# Reshaping a minibinder against a Glycomyces PE domain-containing protein

The surface this binder covers is a long, mostly hydrophobic face formed by the target's helices. Leucine, isoleucine and phenylalanine side chains run along it, a few charged residues border it, and a loop bearing a tyrosine and an aspartate lies at one end. The target is a PE domain-containing protein from Glycomyces, possibly just one domain of it.

Target sequence: MAGGMQIDPDLLEDIGTKLGALGGEFATIAQDFVATMEGLSEAYGSDETGGLILAIHQDILTAFQECLQDASADIEAGAQTLADIGATTRELDDAVASAFSDILGELGA

The binder has 90 residues, forming two helices and an acidic tail.

Starting binder: NLLRILDSILRSLDTAERGLAKYAEVVEELEDTDDEKVREPLKKVAAILAAYQEDIPSFKEAIRALKRLLRGDDDDDDEEEEEEEEEEED

Predicted complex (target, then binder):
Amino acid sequence: MAGGMQIDPDLLEDIGTKLGALGGEFATIAQDFVATMEGLSEAYGSDETGGLILAIHQDILTAFQECLQDASADIEAGAQTLADIGATTRELDDAVASAFSDILGELGA
Amino acid sequence: NLLRILDSILRSLDTAERGLAKYAEVVEELEDTDDEKVREPLKKVAAILAAYQEDIPSFKEAIRALKRLLRGDDDDDDEEEEEEEEEEED
């Protein structure tokens, strides 16, 4: 823990916050993209050719939407993990400092 | 291990980037059908795909910047370890 956690907890929390903001921006852009493409797919018409184009477009849009959702989830999960590590490291550092101060107080004058 | 979190995100963004490129290829094939009824919607779809092709690389760059911040300047990254940035920070 301490050796692998020598990175400043404030830095980890800052990076987690920035990553969370990027995740929010990504999710918004992805949602707007999908909504726009769904709206456009309604314009293909109902004849035989339009129906074939619609089916193909819906399949590729659905597959791409899954890629976007996976990326968004990874960004958000990463942001949460970094924030949690920063907070846990800060709590541990505070506990160690408090315990050390107590020991020095009992020994000293 | 912390760098693995950002690397995993970069891999997911790579997959989405390839998915966008595949989507654009499918739309180009559909445009070649030369059907008047679907020409206008397909052109709009193609234009939107082209506009979004820069968004995913921009997110990848932002993730790489966060990776550099997490890594610091004392890593074994040869380009960033030339000490040019440390001297400029004075």

All structures and binding effects here are model predictions, so experiments might show something different. Each candidate makes two swaps in the parent, the best design so far. Swaps always refer to binder residues.

## Gly19Phe/Phe59Tyr

Gly19, in the binder's first helix, only grazes target Phe64. Phe59, in the second, rests against target Leu22, Glu25, Phe26 and Ile29. On this prediction, Gly19Phe/Phe59Tyr would make binding much weaker, so the starting design remains the parent.

The candidate has no reliable placement on the target. One possible reason is that tyrosine brings a hydroxyl into a largely nonpolar site, where it could lose water without finding a hydrogen-bond partner.

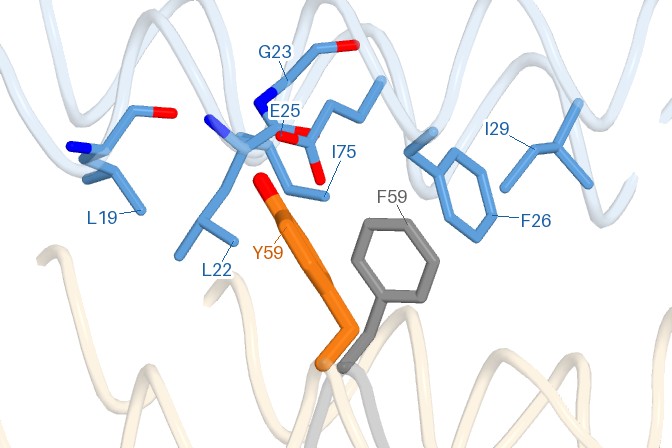
Phe59Tyr overlaid on the parent's pose, with the old side chain gray, the new one orange, and target residues including Leu22, Glu25, Phe26 and Ile29 blue. Here and below, any dashes link polar atoms that lie close in one sampled model; the text follows the consensus of the predictions, so the two can differ.

## Leu20Asn/Glu25Ala

In the binder's first helix, Leu20 lies against target Phe64, while the binder's Glu25 makes no lasting contact. Leu20Asn/Glu25Ala is expected to weaken binding greatly, and neither swap is kept.

No dependable complex emerges. Leu20Asn is the likelier cause, since a polar amide is a poor substitute for leucine beside an aromatic ring, and asparagine is also less suited to a helix.

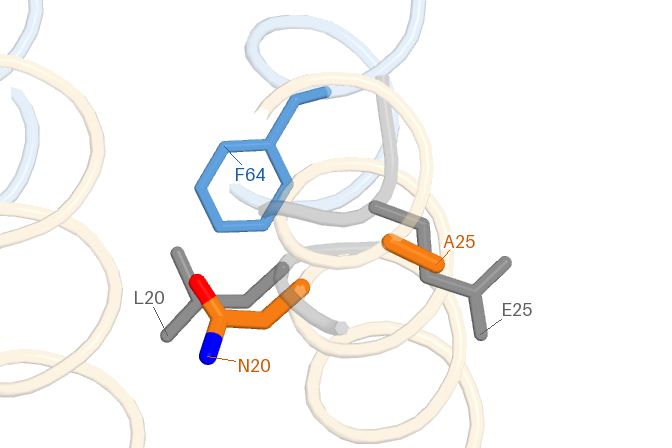
Leu20Asn/Glu25Ala, shown with target Phe64.

## Pro41Ala/Tyr52Phe

In the second helix, Pro41 touches target Ala43 and Tyr44, and Tyr52 meets target Ile29 and Phe33. With Pro41Ala/Tyr52Phe, predicted binding comes out stronger than for the parent, and this candidate takes its place.

Phe52 keeps both neighbors and also reaches target Phe64 and Leu68, while Ala41 retains only target Tyr44. Binder Ser8 gains a hydrogen bond to target Asp74, although binder Lys37 loses its salt bridge to target Asp47. Removing the hydroxyl may let the ring settle among hydrophobic residues, and replacing proline may steady the helix. Either swap could account for the gain.

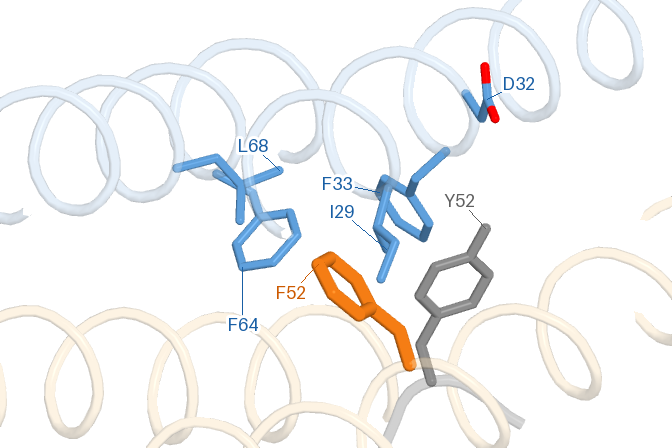
Tyr52Phe among target Ile29, Asp32, Phe33, Phe64 and Leu68.

## Leu6Val/Leu70Tyr

Leu6 lightly brushes target Leu19 and Leu82, and Leu70, near the end of the second helix, contacts target Ile15. In the model, the Leu6Val/Leu70Tyr variant engages the target less strongly than the parent does, and it is set aside.

Val6 has no consistent partner, Tyr70 shifts to target Leu12, and binder Leu2 loses target Ile7 and Leu12. The bulky tyrosine may displace Leu2, while the shorter valine may leave a gap.

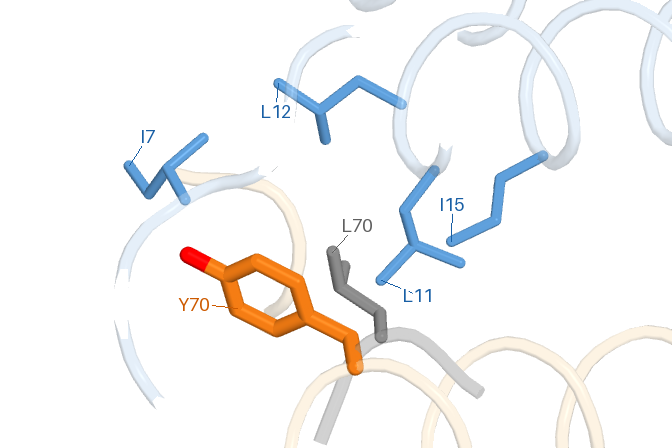
Leu70Tyr beside target Ile7, Leu11, Leu12 and Ile15.

## Ile9His/Lys44Trp

Ile9 sits against target Leu19, Asp74 and Ile75, and Lys44 lies on target Leu40. As modelled, Ile9His/Lys44Trp in the binder sharply weakens binding to the target. The parent stays.

The binder's position becomes too uncertain to read contacts from. A flat, polar histidine plausibly fits badly where isoleucine met aliphatic side chains, though the bulk of tryptophan could also interfere.

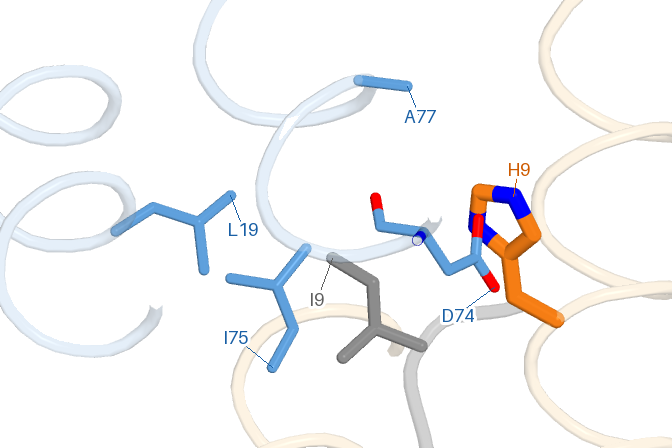
Ile9His overlaid on the parent's pose, with target Leu19, Asp74, Ile75 and Ala77.

## Leu20Phe/Ile48Asp

Leu20 contacts target Phe64, and Ile48, on the other binder helix, covers target Phe33 and Met37. On this prediction, Leu20Phe/Ile48Asp would make binding far weaker, so both swaps are dropped.

The model finds no convincing arrangement. Burying aspartate's charge against phenylalanine and methionine is probably costly, and a larger ring at position 20 may add crowding.

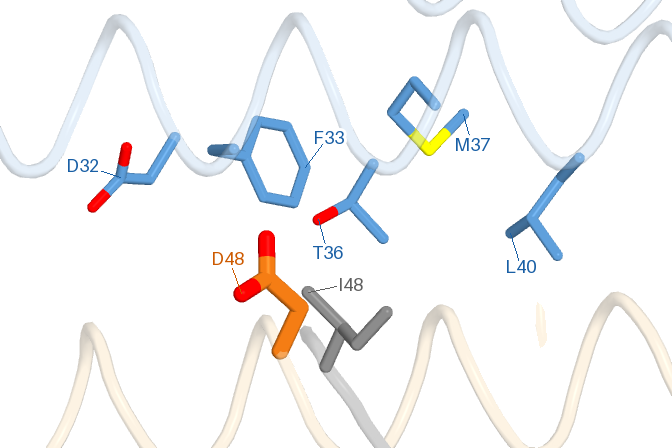
Ile48Asp with target Asp32, Phe33, Thr36, Met37 and Leu40.

## Phe59Trp/Glu89Phe

Phe59 occupies the patch formed by target Leu22, Glu25, Phe26 and Ile29, whereas Glu89, in the tail, has no regular partner. Phe59Trp/Glu89Phe is expected to weaken binding severely, and the parent is retained.

No trustworthy pose is available. Since only position 59 lies at the interface, the simplest inference is that tryptophan's double ring is too large for the site.

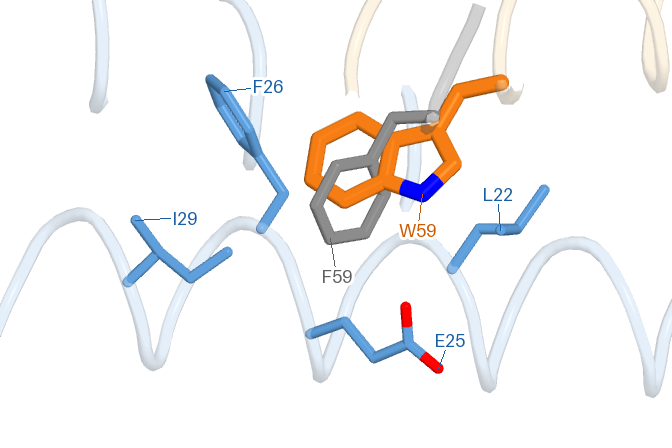
Phe59Trp with target Leu22, Glu25, Phe26 and Ile29.

## Phe59Val/Leu69Val

Here the ring of Phe59, on that same patch, gives way to a small branched side chain. So does Leu69, which skims target Leu11 and Ile15. With Phe59Val/Leu69Val, computed binding comes out much weaker than for the parent, which stays.

Again the binder cannot be placed with confidence. Valine may be too short to span the patch. Tyrosine, tryptophan and valine together suggest a close fit for phenylalanine, although each comes with a second swap.

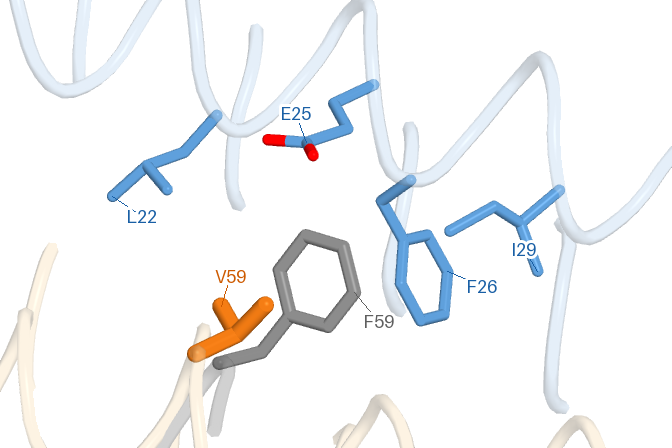
Phe59Val overlaid on the parent's pose, with target Leu22, Glu25, Phe26 and Ile29.

## Leu42Met/Ala62Arg

In the second helix, Leu42 touches target Tyr44 and Ile53, and Ala62 touches target Leu22. The Leu42Met/Ala62Arg variant is predicted to engage the target less strongly than the parent does, and is not kept.

Arg62 holds on to target Leu22 and forms a salt bridge with target Glu25. However, Met42 loses target Ile53, and binder Val38 and Val45 lose target Tyr44 and Leu40, respectively. A salt bridge that competes with water may not repay this looser packing.

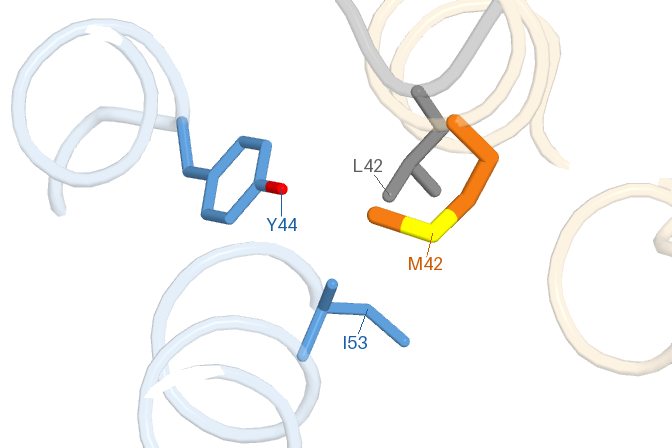
Leu42Met beside target Tyr44 and Ile53.

## Leu42Met/Glu80Lys

The same swap of Leu42, next to target Tyr44 and Ile53, now accompanies a charge reversal at Glu80, a tail residue with no stable contact. By this calculation, Leu42Met/Glu80Lys in the binder greatly weakens binding to the target. The parent is unchanged.

There is no well-defined complex. Methionine may fit less well than leucine, but the contacts do not explain why this pairing fares so badly.

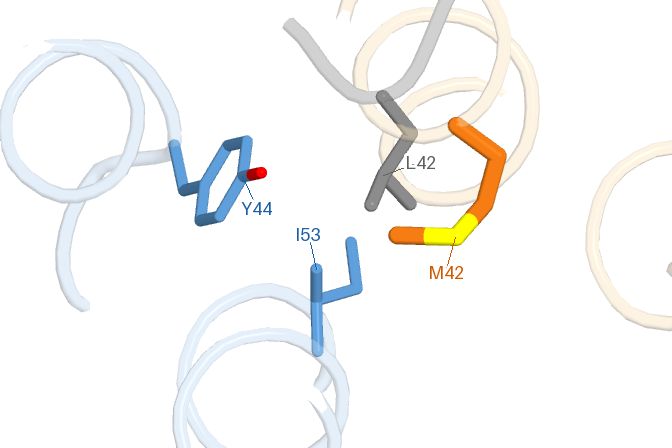
Leu42Met, shown with target Tyr44 and Ile53.

## Ala41Phe/Glu81Trp

Ala41 rests on target Tyr44, and Glu81 is another tail residue without a steady partner. On this prediction, Ala41Phe/Glu81Trp would make binding little different, so the parent stays.

Phe41 spreads across target Leu40, Ser41, Tyr44, Leu54 and His57, but binder Val38 and Leu42 both lose target Tyr44. The ring seems to gain its contacts at its neighbors' expense, which would leave no net benefit.

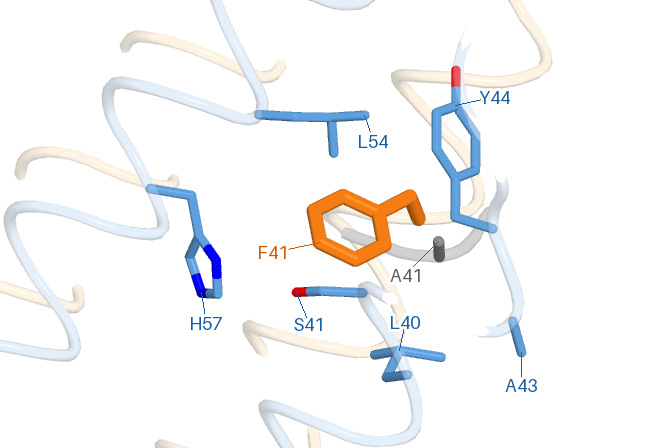
Ala41Phe among target Leu40, Ser41, Ala43, Tyr44, Leu54 and His57.

## Leu2Pro/Val38Ser

At the start of the first helix, the parent's Leu2 meets target Ile7, Leu12, Leu82 and Ile85. Early in the second, Val38 meets target Tyr44 and Ile53. Leu2Pro/Val38Ser is expected to improve binding, and this candidate becomes the parent.

Pro2 keeps target Leu12 and Leu82. Ser38 trades its hydrophobic contacts for a hydrogen bond to the backbone of target Gly45, and binder Val45 gains target His57. A small hydroxyl plausibly suits the loop's available backbone, and proline is usually well tolerated in a helix's first turn. Their contributions cannot be separated.

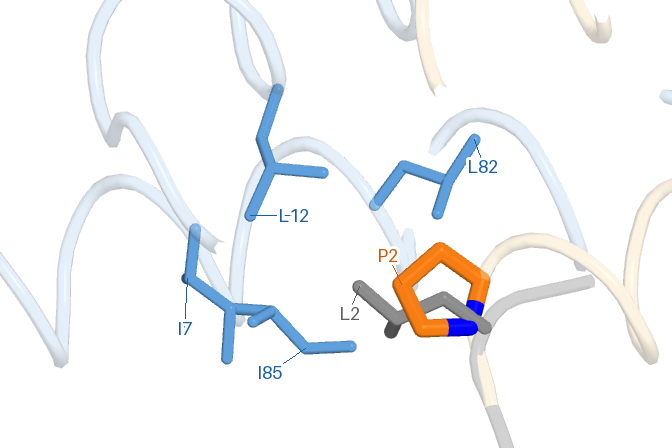
Leu2Pro with target Ile7, Leu12, Leu82 and Ile85.

## Gly19Phe/Ile48Val

Gly19 is just within reach of target Phe64, and Ile48 now covers target Phe33, Thr36 and Met37. With Gly19Phe/Ile48Val, modelled binding comes out about equal to the parent's, and neither swap is adopted.

Val48 keeps the same partners, and Phe19 lies on target Ala63, Phe64 and Cys67. Binder Tyr23 loses target Phe33 and His57, hydrogen bond included, perhaps offsetting the added packing. That Phe19 is tolerated here points to Phe59Tyr as the trouble in the first candidate, although the parents differ.

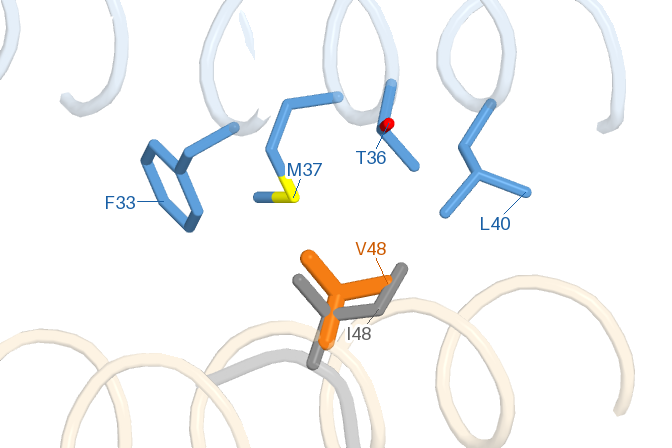
Ile48Val beside target Phe33, Thr36, Met37 and Leu40.

## Ile5Thr/Val45Ser

Ile5 contacts target Gly78, Thr81 and Leu82, and Val45 contacts target Met37, Leu40 and His57. In the model, the Ile5Thr/Val45Ser variant engages the target about as strongly as the parent does, so the parent remains.

Thr5 keeps only target Gly78. Ser45 keeps target Met37 and hydrogen-bonds to target Tyr44, while binder Asp35 bonds to the backbone of target Gly50. These polar contacts around the loop may make up for the lost hydrophobic surface.

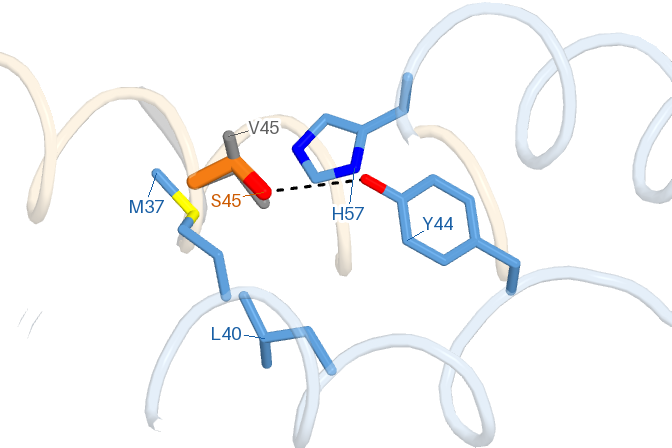
Val45Ser with target Met37, Leu40, Tyr44 and His57.

## Asp55Lys/Leu66Met

In the second helix, Asp55 hardly reaches target Ile29, while Leu66 lies against target Ile15, Lys18 and Leu19. As computed, Asp55Lys/Leu66Met in the binder leaves binding to the target essentially as is. Neither swap is carried forward.

Lys55 leans on target Ile29, and Met66 keeps leucine's partners. This site appears to accept a flexible hydrophobic side chain of similar size.

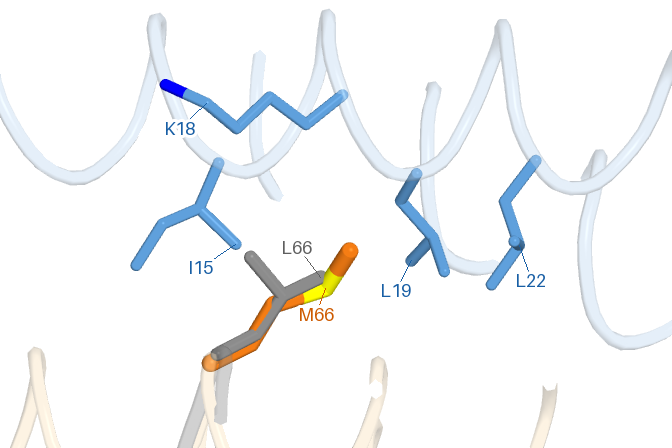
Leu66Met among target Ile15, Lys18, Leu19 and Leu22.

## Glu25Ala/Leu66Met

Binder Glu25, with no persistent contact, changes along with Leu66, the neighbor of target Ile15, Lys18 and Leu19. On this prediction, Glu25Ala/Leu66Met would make binding no different to speak of, and the parent stands.

Ala25 remains off the interface, and Met66 again preserves the local packing. The apparent harmlessness of Glu25Ala supports Leu20Asn as the cause of the loss when those two are paired.

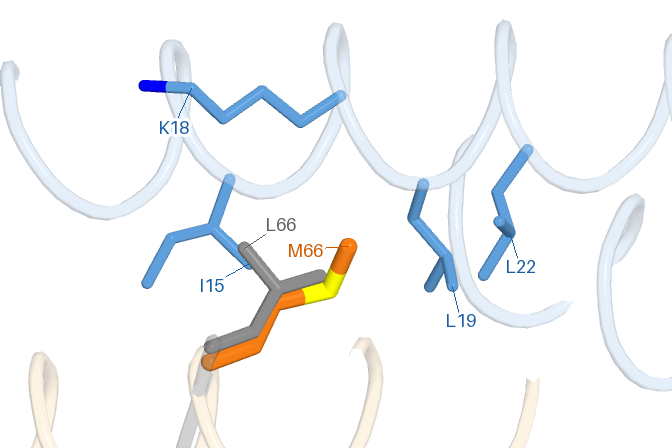
Leu66Met, shown with target Ile15, Lys18, Leu19 and Leu22.

## Tyr23Ala/Val45Ser

Tyr23, in the first helix, nestles among target Phe33, His57, Ile60, Leu61 and Phe64 and hydrogen-bonds to that histidine. Val45 touches target Met37, Leu40 and His57. Tyr23Ala/Val45Ser is expected to weaken binding greatly, and the candidate is discarded.

Ala23 reaches only target Phe64, while Ser45 again bonds to target Tyr44. Because Val45Ser is tolerated alongside Ile5Thr, the cavity left by the missing ring is the likely cause.

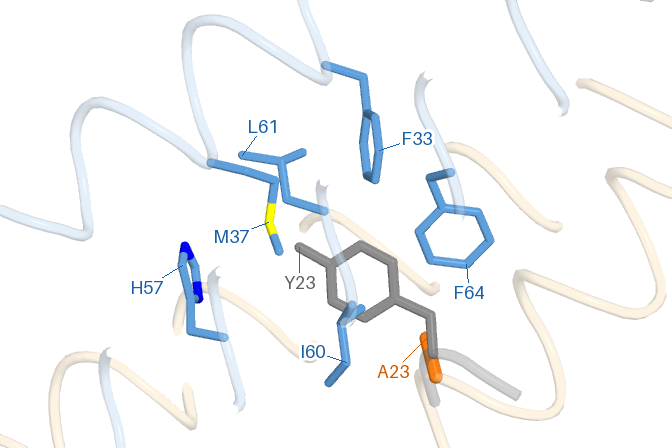
Tyr23Ala among target Phe33, Met37, His57, Ile60, Leu61 and Phe64.

## Gly19Phe/Val45Ser

Gly19 makes only glancing contact with target Phe64, and Val45 sits by target Met37, Leu40 and His57. With Gly19Phe/Val45Ser, predicted binding comes out about level with the parent's, so the parent is kept.

Phe19 meets target Ala63 and Phe64, and Ser45 retains target Met37 and bonds to target Tyr44. Both swaps seem to be accommodated without offering an advantage.

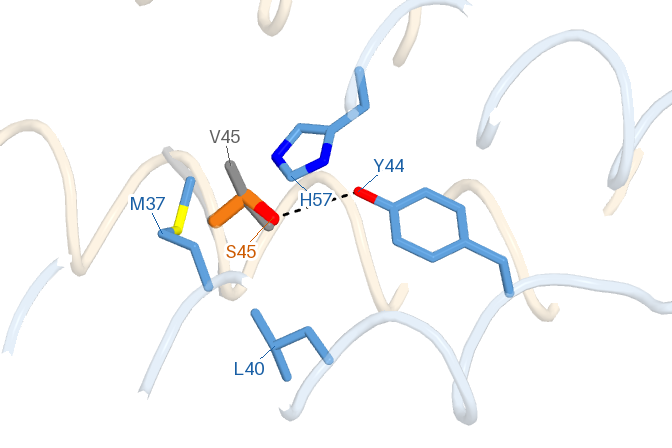
Val45Ser beside target Met37, Leu40, Tyr44 and His57.

## Ala16Asp/Leu30Ser

In the first helix, Ala16 sits at the edge of contact with target Phe64 and Cys67, and Leu30 covers target Ile53 and Ile56. The Ala16Asp/Leu30Ser variant is modelled to engage the target far less strongly than the parent does, and is dropped.

Asp16 presses against target Cys67 and Leu68, while Ser30 leaves both isoleucines and only brushes target His57. A charge in nonpolar surroundings and an uncovered hydrophobic patch could each contribute.

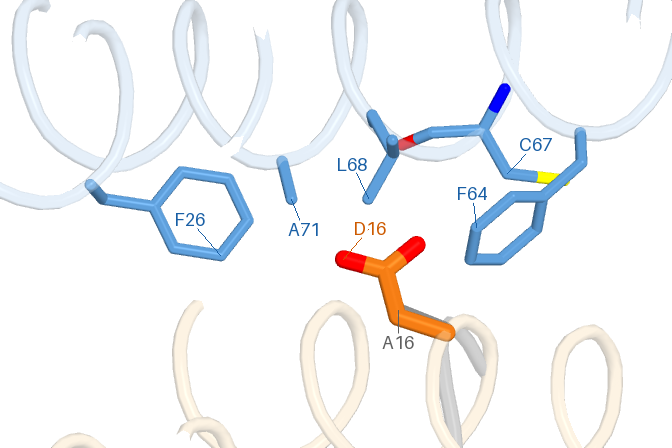
Ala16Asp with target Phe26, Phe64, Cys67, Leu68 and Ala71.

## Leu2Pro/Val38Ser/Pro41Ala/Tyr52Phe

The best design overall combines Pro41Ala/Tyr52Phe with Leu2Pro/Val38Ser. It is predicted to bind far better than the starting design, and its interface is modelled with confidence.

Final binder: NPLRILDSILRSLDTAERGLAKYAEVVEELEDTDDEKSREALKKVAAILAAFQEDIPSFKEAIRALKRLLRGDDDDDDEEEEEEEEEEED

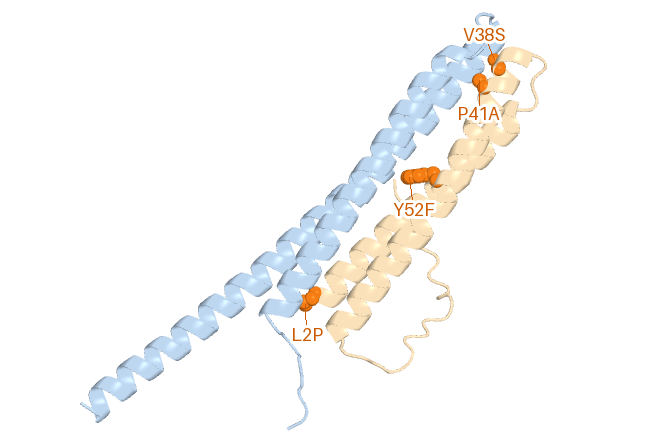
The whole final complex, with the target pale blue, the binder pale orange, and side chains that differ from the start as orange spheres.

## What this target wants from a binder

The predictions favor a continuous hydrophobic face built around aromatic residues. Binder Tyr23 fills the site by target His57 and Phe64, where its ring seems to matter more than its hydrogen bond. Binder Phe52 spans target Ile29, Phe33, Phe64 and Leu68, and binder Phe59 fits the patch around target Leu22 and Phe26. Aliphatic side chains at binder positions 9, 20, 30, 42 and 48 support these rings, with leucine apparently preferred at 42. There is room for valine at 48, methionine at 66 and phenylalanine at 19 or 41, without predicted gain.

Toward the ends of the interface, the favored design uses compact residues: Pro2 at the start of the first helix, and Ser38 and Ala41 beside the target's loop at Tyr44 and Gly45.

The predictions disfavor aspartate at binder positions 16 and 48, polar replacements at 9, 20 and 30, loss of the ring at 23, and every replacement tried at 59. Since the swaps come in pairs, these assignments remain inferences. An added salt bridge or larger ring brings no predicted benefit in candidates that lose neighboring packing, so each new contact is best weighed against what it displaces.